The target is Plasmodium Mediator of RNA polymerase II transcription subunit 31.

Target sequence: MENKTTDEINEEENKKLLILHKNFKESSFENRLRFECELEFVQSLSNIEYIKYLYENKYFDDKKFLNYLKYLNYWRSKPYIFYIHFPICLYVLEILNDNKVHEYFRNSTSFNNFIYYLKLHWLYFSYQT

Starting minibinder: MKFTREEIREEIEKALPLYPNGDGKGGFDFFMDFLAQIGDDEEQQDLFFEVLEEAFEEELKRR

Folding the sequences together gives this model.
């Protein structure tokens, strides 16, 4: 228990991130897994086909899922934002957390307009600072 | 509602200066609110996106 391994050092670093995150109910190992899973999920929002999948499978009708998206907003702030490789995913996360999004997803035409807009945004503005 | 190409371009030009500085959400709300005014008119929706694409291309060249 007193011998510090590479895993124990990583646990200490992850524990520091959890303190900023304010979730103390998990073990260090469980928290690291959640951090990695959440990061992977947040960045998957840059994938337009995945957004279509979420829509088609009614994930945006699930209050638990919407609350989860709200919880993930902490990735938009320091230091978590520094782990993001695809900045458009944070743009999408912000949009998906807007109360107006339910109006855009009311029917397939409105959703297709939203998707086409995201494609244009990605195409024309991904290289801008 | 029905809008002319010029009316659509004028509305898009209002949002362009706000976009895409960092997040671009201000422009998004503006464009989607305008699409909501158009409603289910596919011809008008197509016109909106045609004009939007032109405006983005011109803005890209400018930057």
């Amino acid at each position: 228990m007193e011998n510090k391994t590479t895993d124990e050092i990583n646990e200490e670093e992850n524990k520091k991130l959890l303190i900023l995150h304010k979730n103390f109910k998990e073990s260090s190992f469980e928290n690291r897994l959640r951090f990695e899973c959440e990061l992977e999920f947040v960045q998957s929002l840059s994938n337009i086909e995945y957004i279509k999948y979420l829509y088609e499978n009614k994930y945006f009708d699930d209050k638990k899922f919407l609350n989860y998206l709200k919880y993930l907003n902490y990735w938009r702030s320091k230091p978590y934002i520094f782990y993001i490789h695809f900045p458009i995913c944070l743009y999408v996360l912000e949009i998906l957390n807007d109360n107006k999004v339910h109006e855009y997803f009311r029917n397939s035409t409105s959703f297709n307009n939203f998707i086409y807009y995201l494609k244009l945004h990605w195409l024309y503005f991904s290289y801008q600072t | 509602m029905k809008f002319t190409r010029e009316e659509i371009r004028e509305e898009i030009e209002k949002a362009l200066p706000l976009y895409p500085n960092g997040d671009g959400k201000g422009g998004f709300d503006f464009f989607m609110d305008f699409l909501a005014q158009i409603g289910d008119d596919e011809e008008q929706q197509d016109l909106f996106f045609e004009v939007l694409e032109e405006a983005f291309e011109e803005e890209l060249k400018r930057r």

All structures and outcomes described here are computed predictions, and none is an experimental measurement.

Binder F49, on helix 3, rests against target N113, Y116 and Y117. What does F49Y do? It ranks lower than the starting design, which remains the parent sequence. The model cannot place the variant reliably; perhaps the added hydroxyl fits poorly on a rigid ring here.

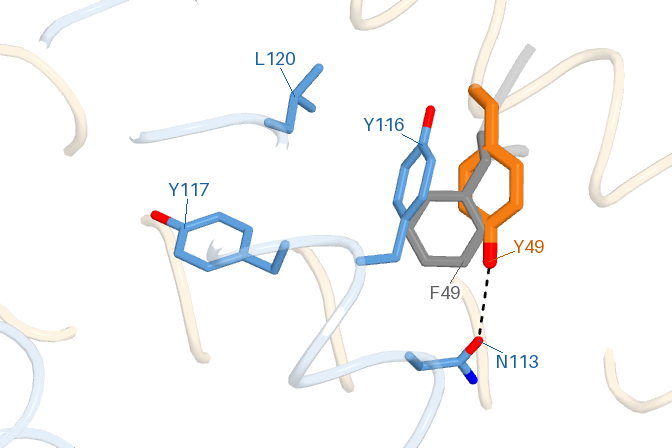
F49Y beside target N113, Y116, Y117 and L120, with the old side chain gray, the new one orange and target residues blue. In every panel, a dashed line is a polar contact in that particular model; only those that persist from model to model count as bonds in the text.

What follows from D29E with E53L, when binder D29 lies near the like-charged target D98 and binder E53 touches target L120 and Y124? Predicted binding is weaker, and the pose is uncertain. D29E keeps its negative charge while E53L removes one, but their effects cannot be separated.

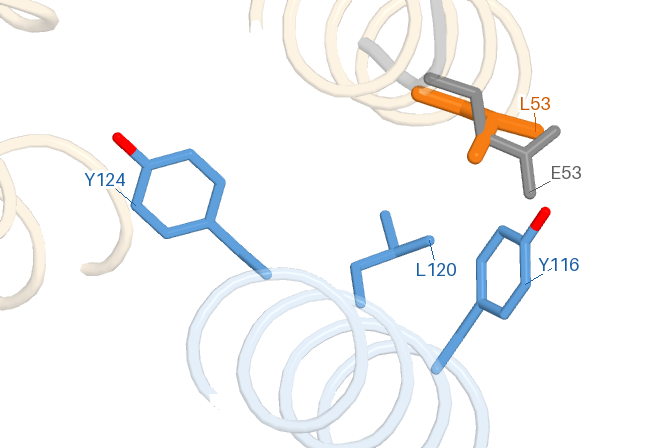
E53L with target Y116, L120 and Y124.

Binder Y19, on helix 1, hydrogen-bonds to target Y117 and H121 and touches F125, while binder D33 forms a salt bridge with target K100. How does Y19M with D33Q fare? It scores about level with the parent sequence, which is kept. Both new side chains only graze those partners, suggesting that these polar bonds add little in this setting.

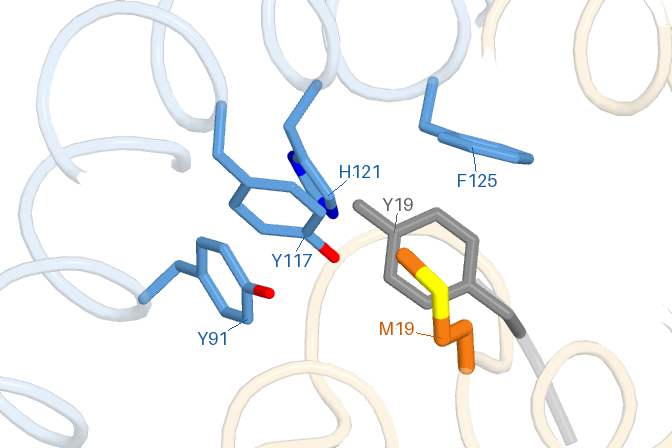
Y19M with target Y91, Y117, H121 and F125.

Binder F56, on helix 3, lies against target L120, Y124 and F125. Where does F56Y rank? It ranks lower and yields no dependable pose. A hydroxyl may be costly to bury in this largely nonpolar patch.

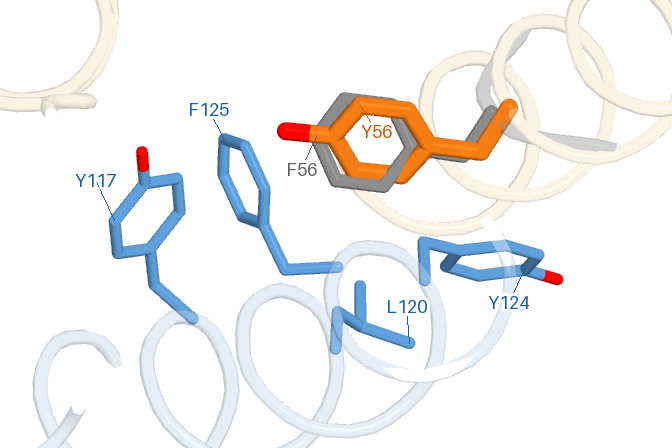
F56Y with target Y117, L120, Y124 and F125.

Binder G27, on helix 2, only brushes target Y117. What happens with G27F? The variant scores far above the parent sequence and replaces it. F27 settles against target Y117, and binder P20, F31 and M32 gain contacts, although Y19 and K25 lose some. The ring probably fills space that glycine leaves empty, and replacing glycine may also steady the helix.

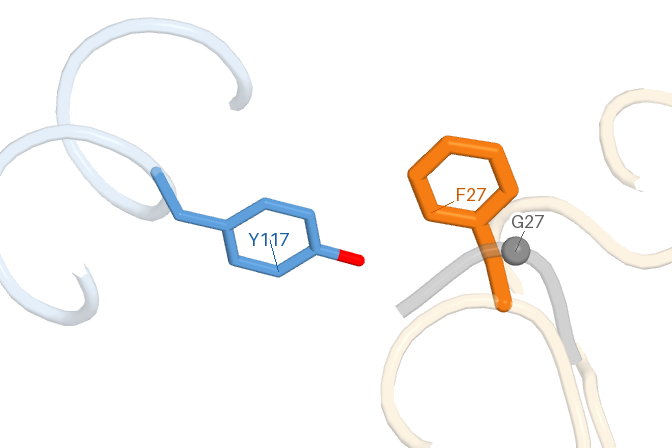
G27F with target Y117.

Binder Y19 now touches target Y117 and F125 and hydrogen-bonds to H121, while binder D29 remains near target D98. What do Y19E and D29S do together? Predicted binding is far weaker. The pose moves, E19 holds no lasting contact, and S29 just reaches target Y104. Trading an aromatic ring for a charge plausibly hurts, though neither mutation is isolated.

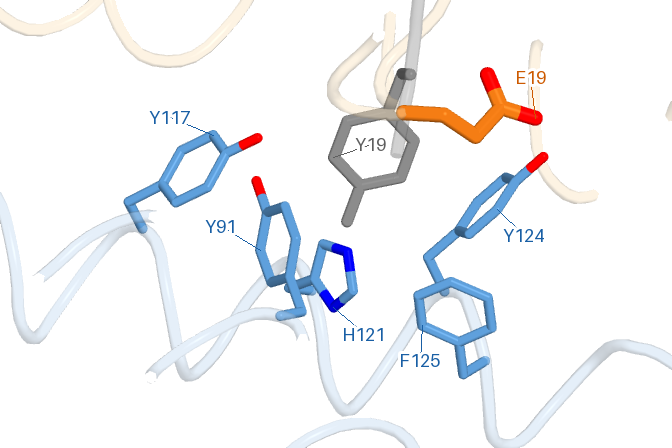
Y19E with target Y91, Y117, H121, Y124 and F125.

Binder D40, in a loop, grazes target N107. How does the charge reversal D40K compare? It underperforms the parent sequence in silico. K40 finds no stable partner on the target, and losing so faint a contact does not readily explain the result.

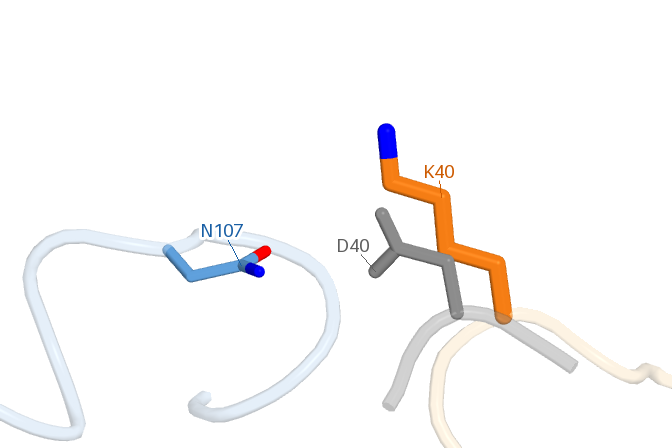
D40K with target N107.

What about F49Q, now that binder F49 touches target N113 and Y116? This mutation scores below the parent sequence. Q49 retains only target Y116, and contacts elsewhere rearrange. Glutamine may cover less surface without forming a compensating hydrogen bond.

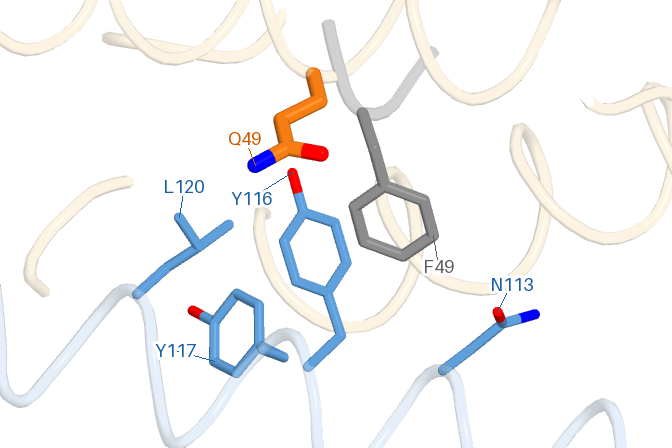
F49Q with target N113, Y116, Y117 and L120.

On binder helix 3, E57 meets target Y124 and E59 meets target F125. How does E57R with E59W perform? The pair ranks lower. R57 scarcely reaches target Y124 and W59 has no persistent contact, so the bulkier side chains apparently fail to replace the glutamates' packing.

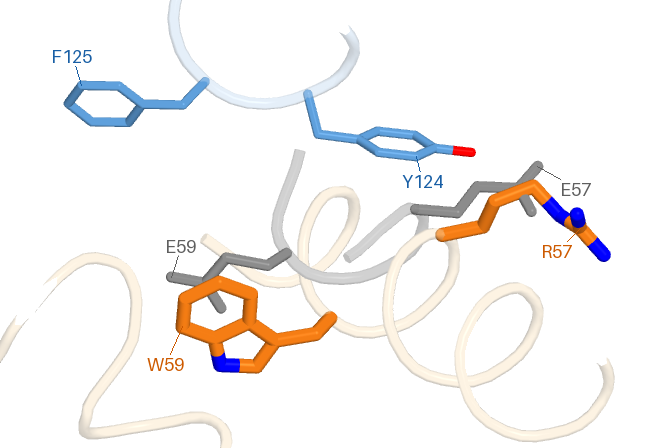
E57R and E59W with target Y124 and F125.

Binder N21 has no regular partner, and binder K25 only skims target E94. What comes of N21K with K25L? Predicted binding is stronger, and both mutations enter the parent sequence. K21 touches target Y91 and forms a salt bridge with E94, despite the target's positive R76 nearby. L25 nestles against target Y91, E94, I95 and D98. The charge pairing, the new packing or both could account for the gain.

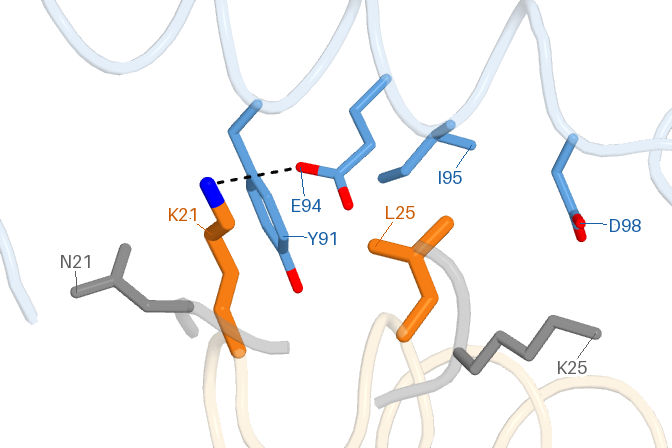
K25L and N21K with target Y91, E94, I95 and D98.

Binder F28 sits among target I95, Y104, F114 and Y117, while binder E53 now hydrogen-bonds to target Y116 and touches L120. Where does F28S with E53W land? It scores far below the parent sequence, with no trustworthy pose. Serine would probably leave a hydrophobic pocket unfilled, although tryptophan may add its own cost.

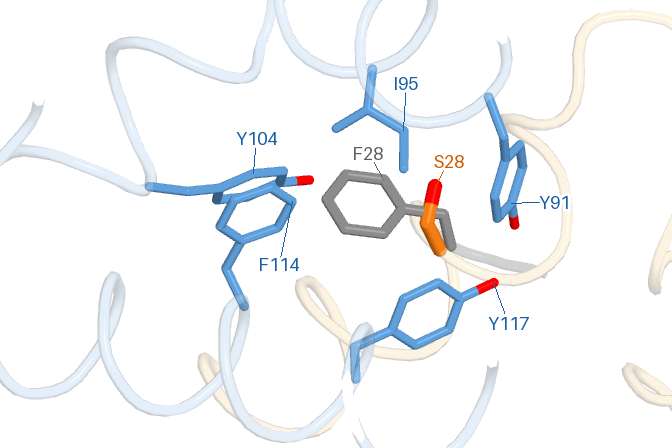
F28S, overlaid on the parent sequence's pose, with target Y91, I95, Y104, F114 and Y117.

Binder M32 contacts target Y104, N113 and F114, whereas the binder's terminal R63 has no settled partner. What is the effect of M32H with R63W? The variant ranks far lower. H32 keeps only target Y104 and the salt bridge from binder D33 disappears, even as W63 reaches target Y127 and Q128. New contacts at the tail seem unable to offset these central losses.

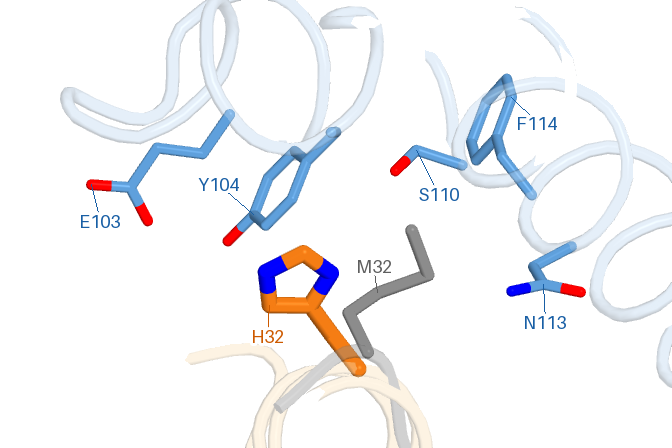
M32H with target E103, Y104, S110, N113 and F114.

Binder D29 still faces target D98, and binder E53 engages target Y116 and L120. How does D29R with E53M score? It underperforms by a wide margin in silico. R29 forms a salt bridge with target D98 and M53 touches target L120 and Y124, but the hydrogen bond to Y116 goes, as does some packing by binder Y19. Those losses may outweigh the matched charges.

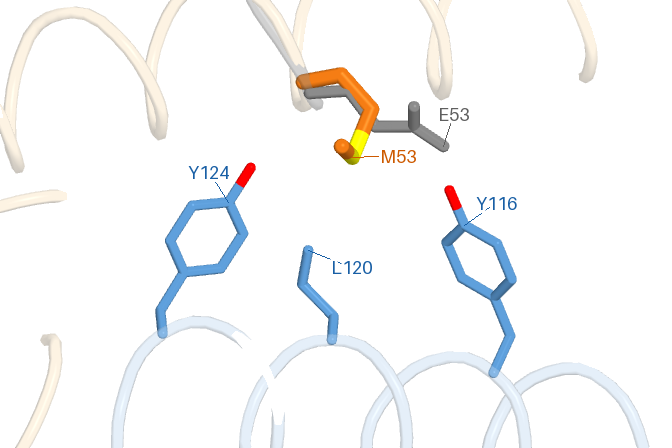
E53M with target Y116, L120 and Y124.

Binder Y19 engages target Y117, H121 and F125, and binder E57 leans on target Y124. What does a trial of Y19S with E57I give? Predicted binding is much weaker. I57 still meets target Y124, while S19 makes no sustained contact, so the missing ring is the likelier cause. The earlier methionine may be tolerated because it preserves some nonpolar bulk.

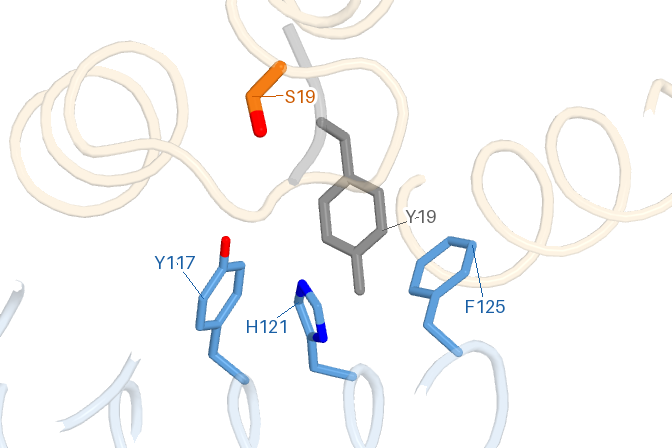
Y19S with target Y117, H121 and F125.

Binder F31, on helix 2, presses against target N113 and Y117. How does F31Q fare? It ranks far below the parent sequence, and its placement is unresolved. A polar amide is probably a poor substitute for aromatic packing here.

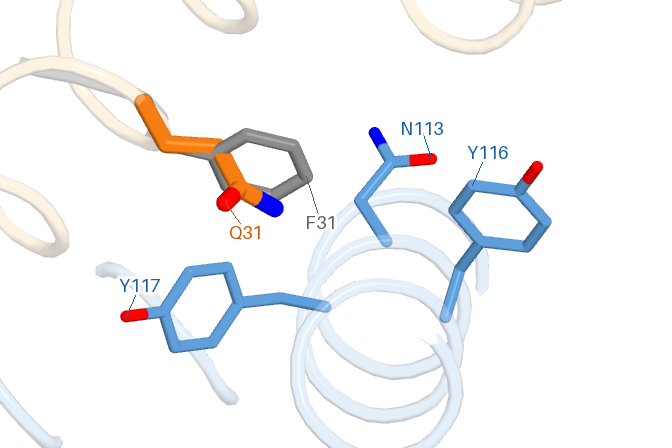
F31Q with target N113, Y116 and Y117.

Binder P20 touches target Y91, H121 and F125, with a backbone hydrogen bond to Y91, and binder F49 now touches only target Y116. What results from P20F with F49K? The pair outperforms the parent sequence in silico and is carried forward. F20 lies against target Y127 and hydrogen-bonds through its backbone to target T129, while binder Y19 shifts its packing to target H121 and Y124. K49 keeps target Y116 and adds a hydrogen bond to N113, which the earlier glutamine lacks. That may suit lysine, but P20F could be supplying the gain.

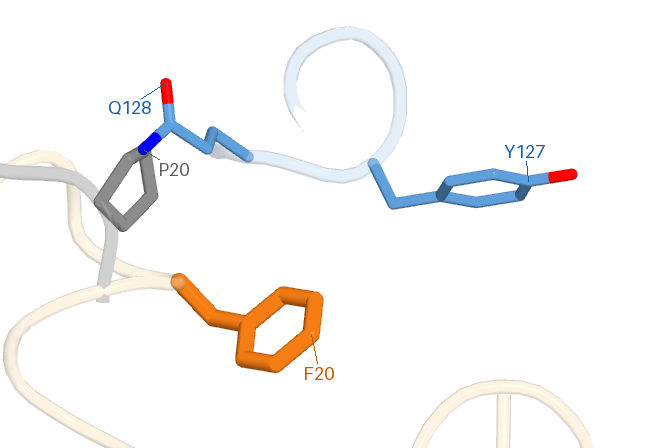
P20F with target Y127 and Q128, the earlier binder overlaid on the variant's pose.

The best design overall carries P20F, N21K, K25L, G27F and F49K, and ranks far above the start.

Its sequence: MKFTREEIREEIEKALPLYFKGDGLGFFDFFMDFLAQIGDDEEQQDLFKEVLEEAFEEELKRR

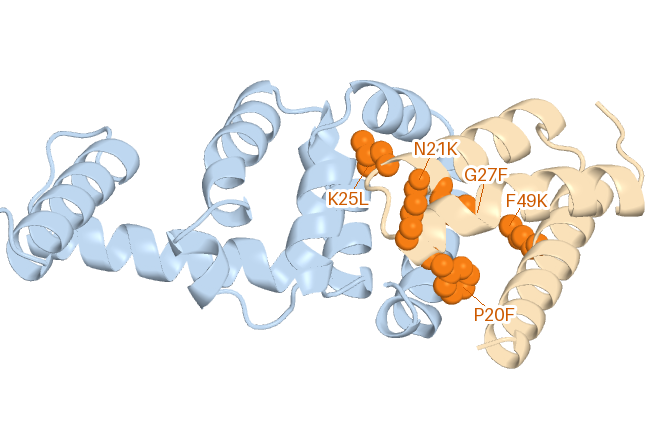
The whole complex, with the target pale blue, the binder pale orange and side chains that differ from the start as orange spheres.

For this target, the predictions favor a hydrophobic face on binder helix 2, where L25, F27, F28, F31 and M32 cover target I95, V101, Y104, F114 and Y117. Single mutations support phenylalanine at binder positions 27 and 31, and at 56 against target L120 and Y124. Paired mutations suggest bulky, uncharged side chains at binder positions 19 and 20, facing the target from H121 to T129.

Around this core, the favored design has polar links from binder D33 to target K100, K49 to target N113, E53 to target Y116 and E57 to target Y124. Within the binder, the predictions disfavor tyrosine at 49 or 56, glutamine at 31 or 49, and lysine at 40. Less certainly, because the mutations come in pairs, they argue against small or polar replacements at 19, 28 and 32, and against exchanging E53 for a hydrophobic residue.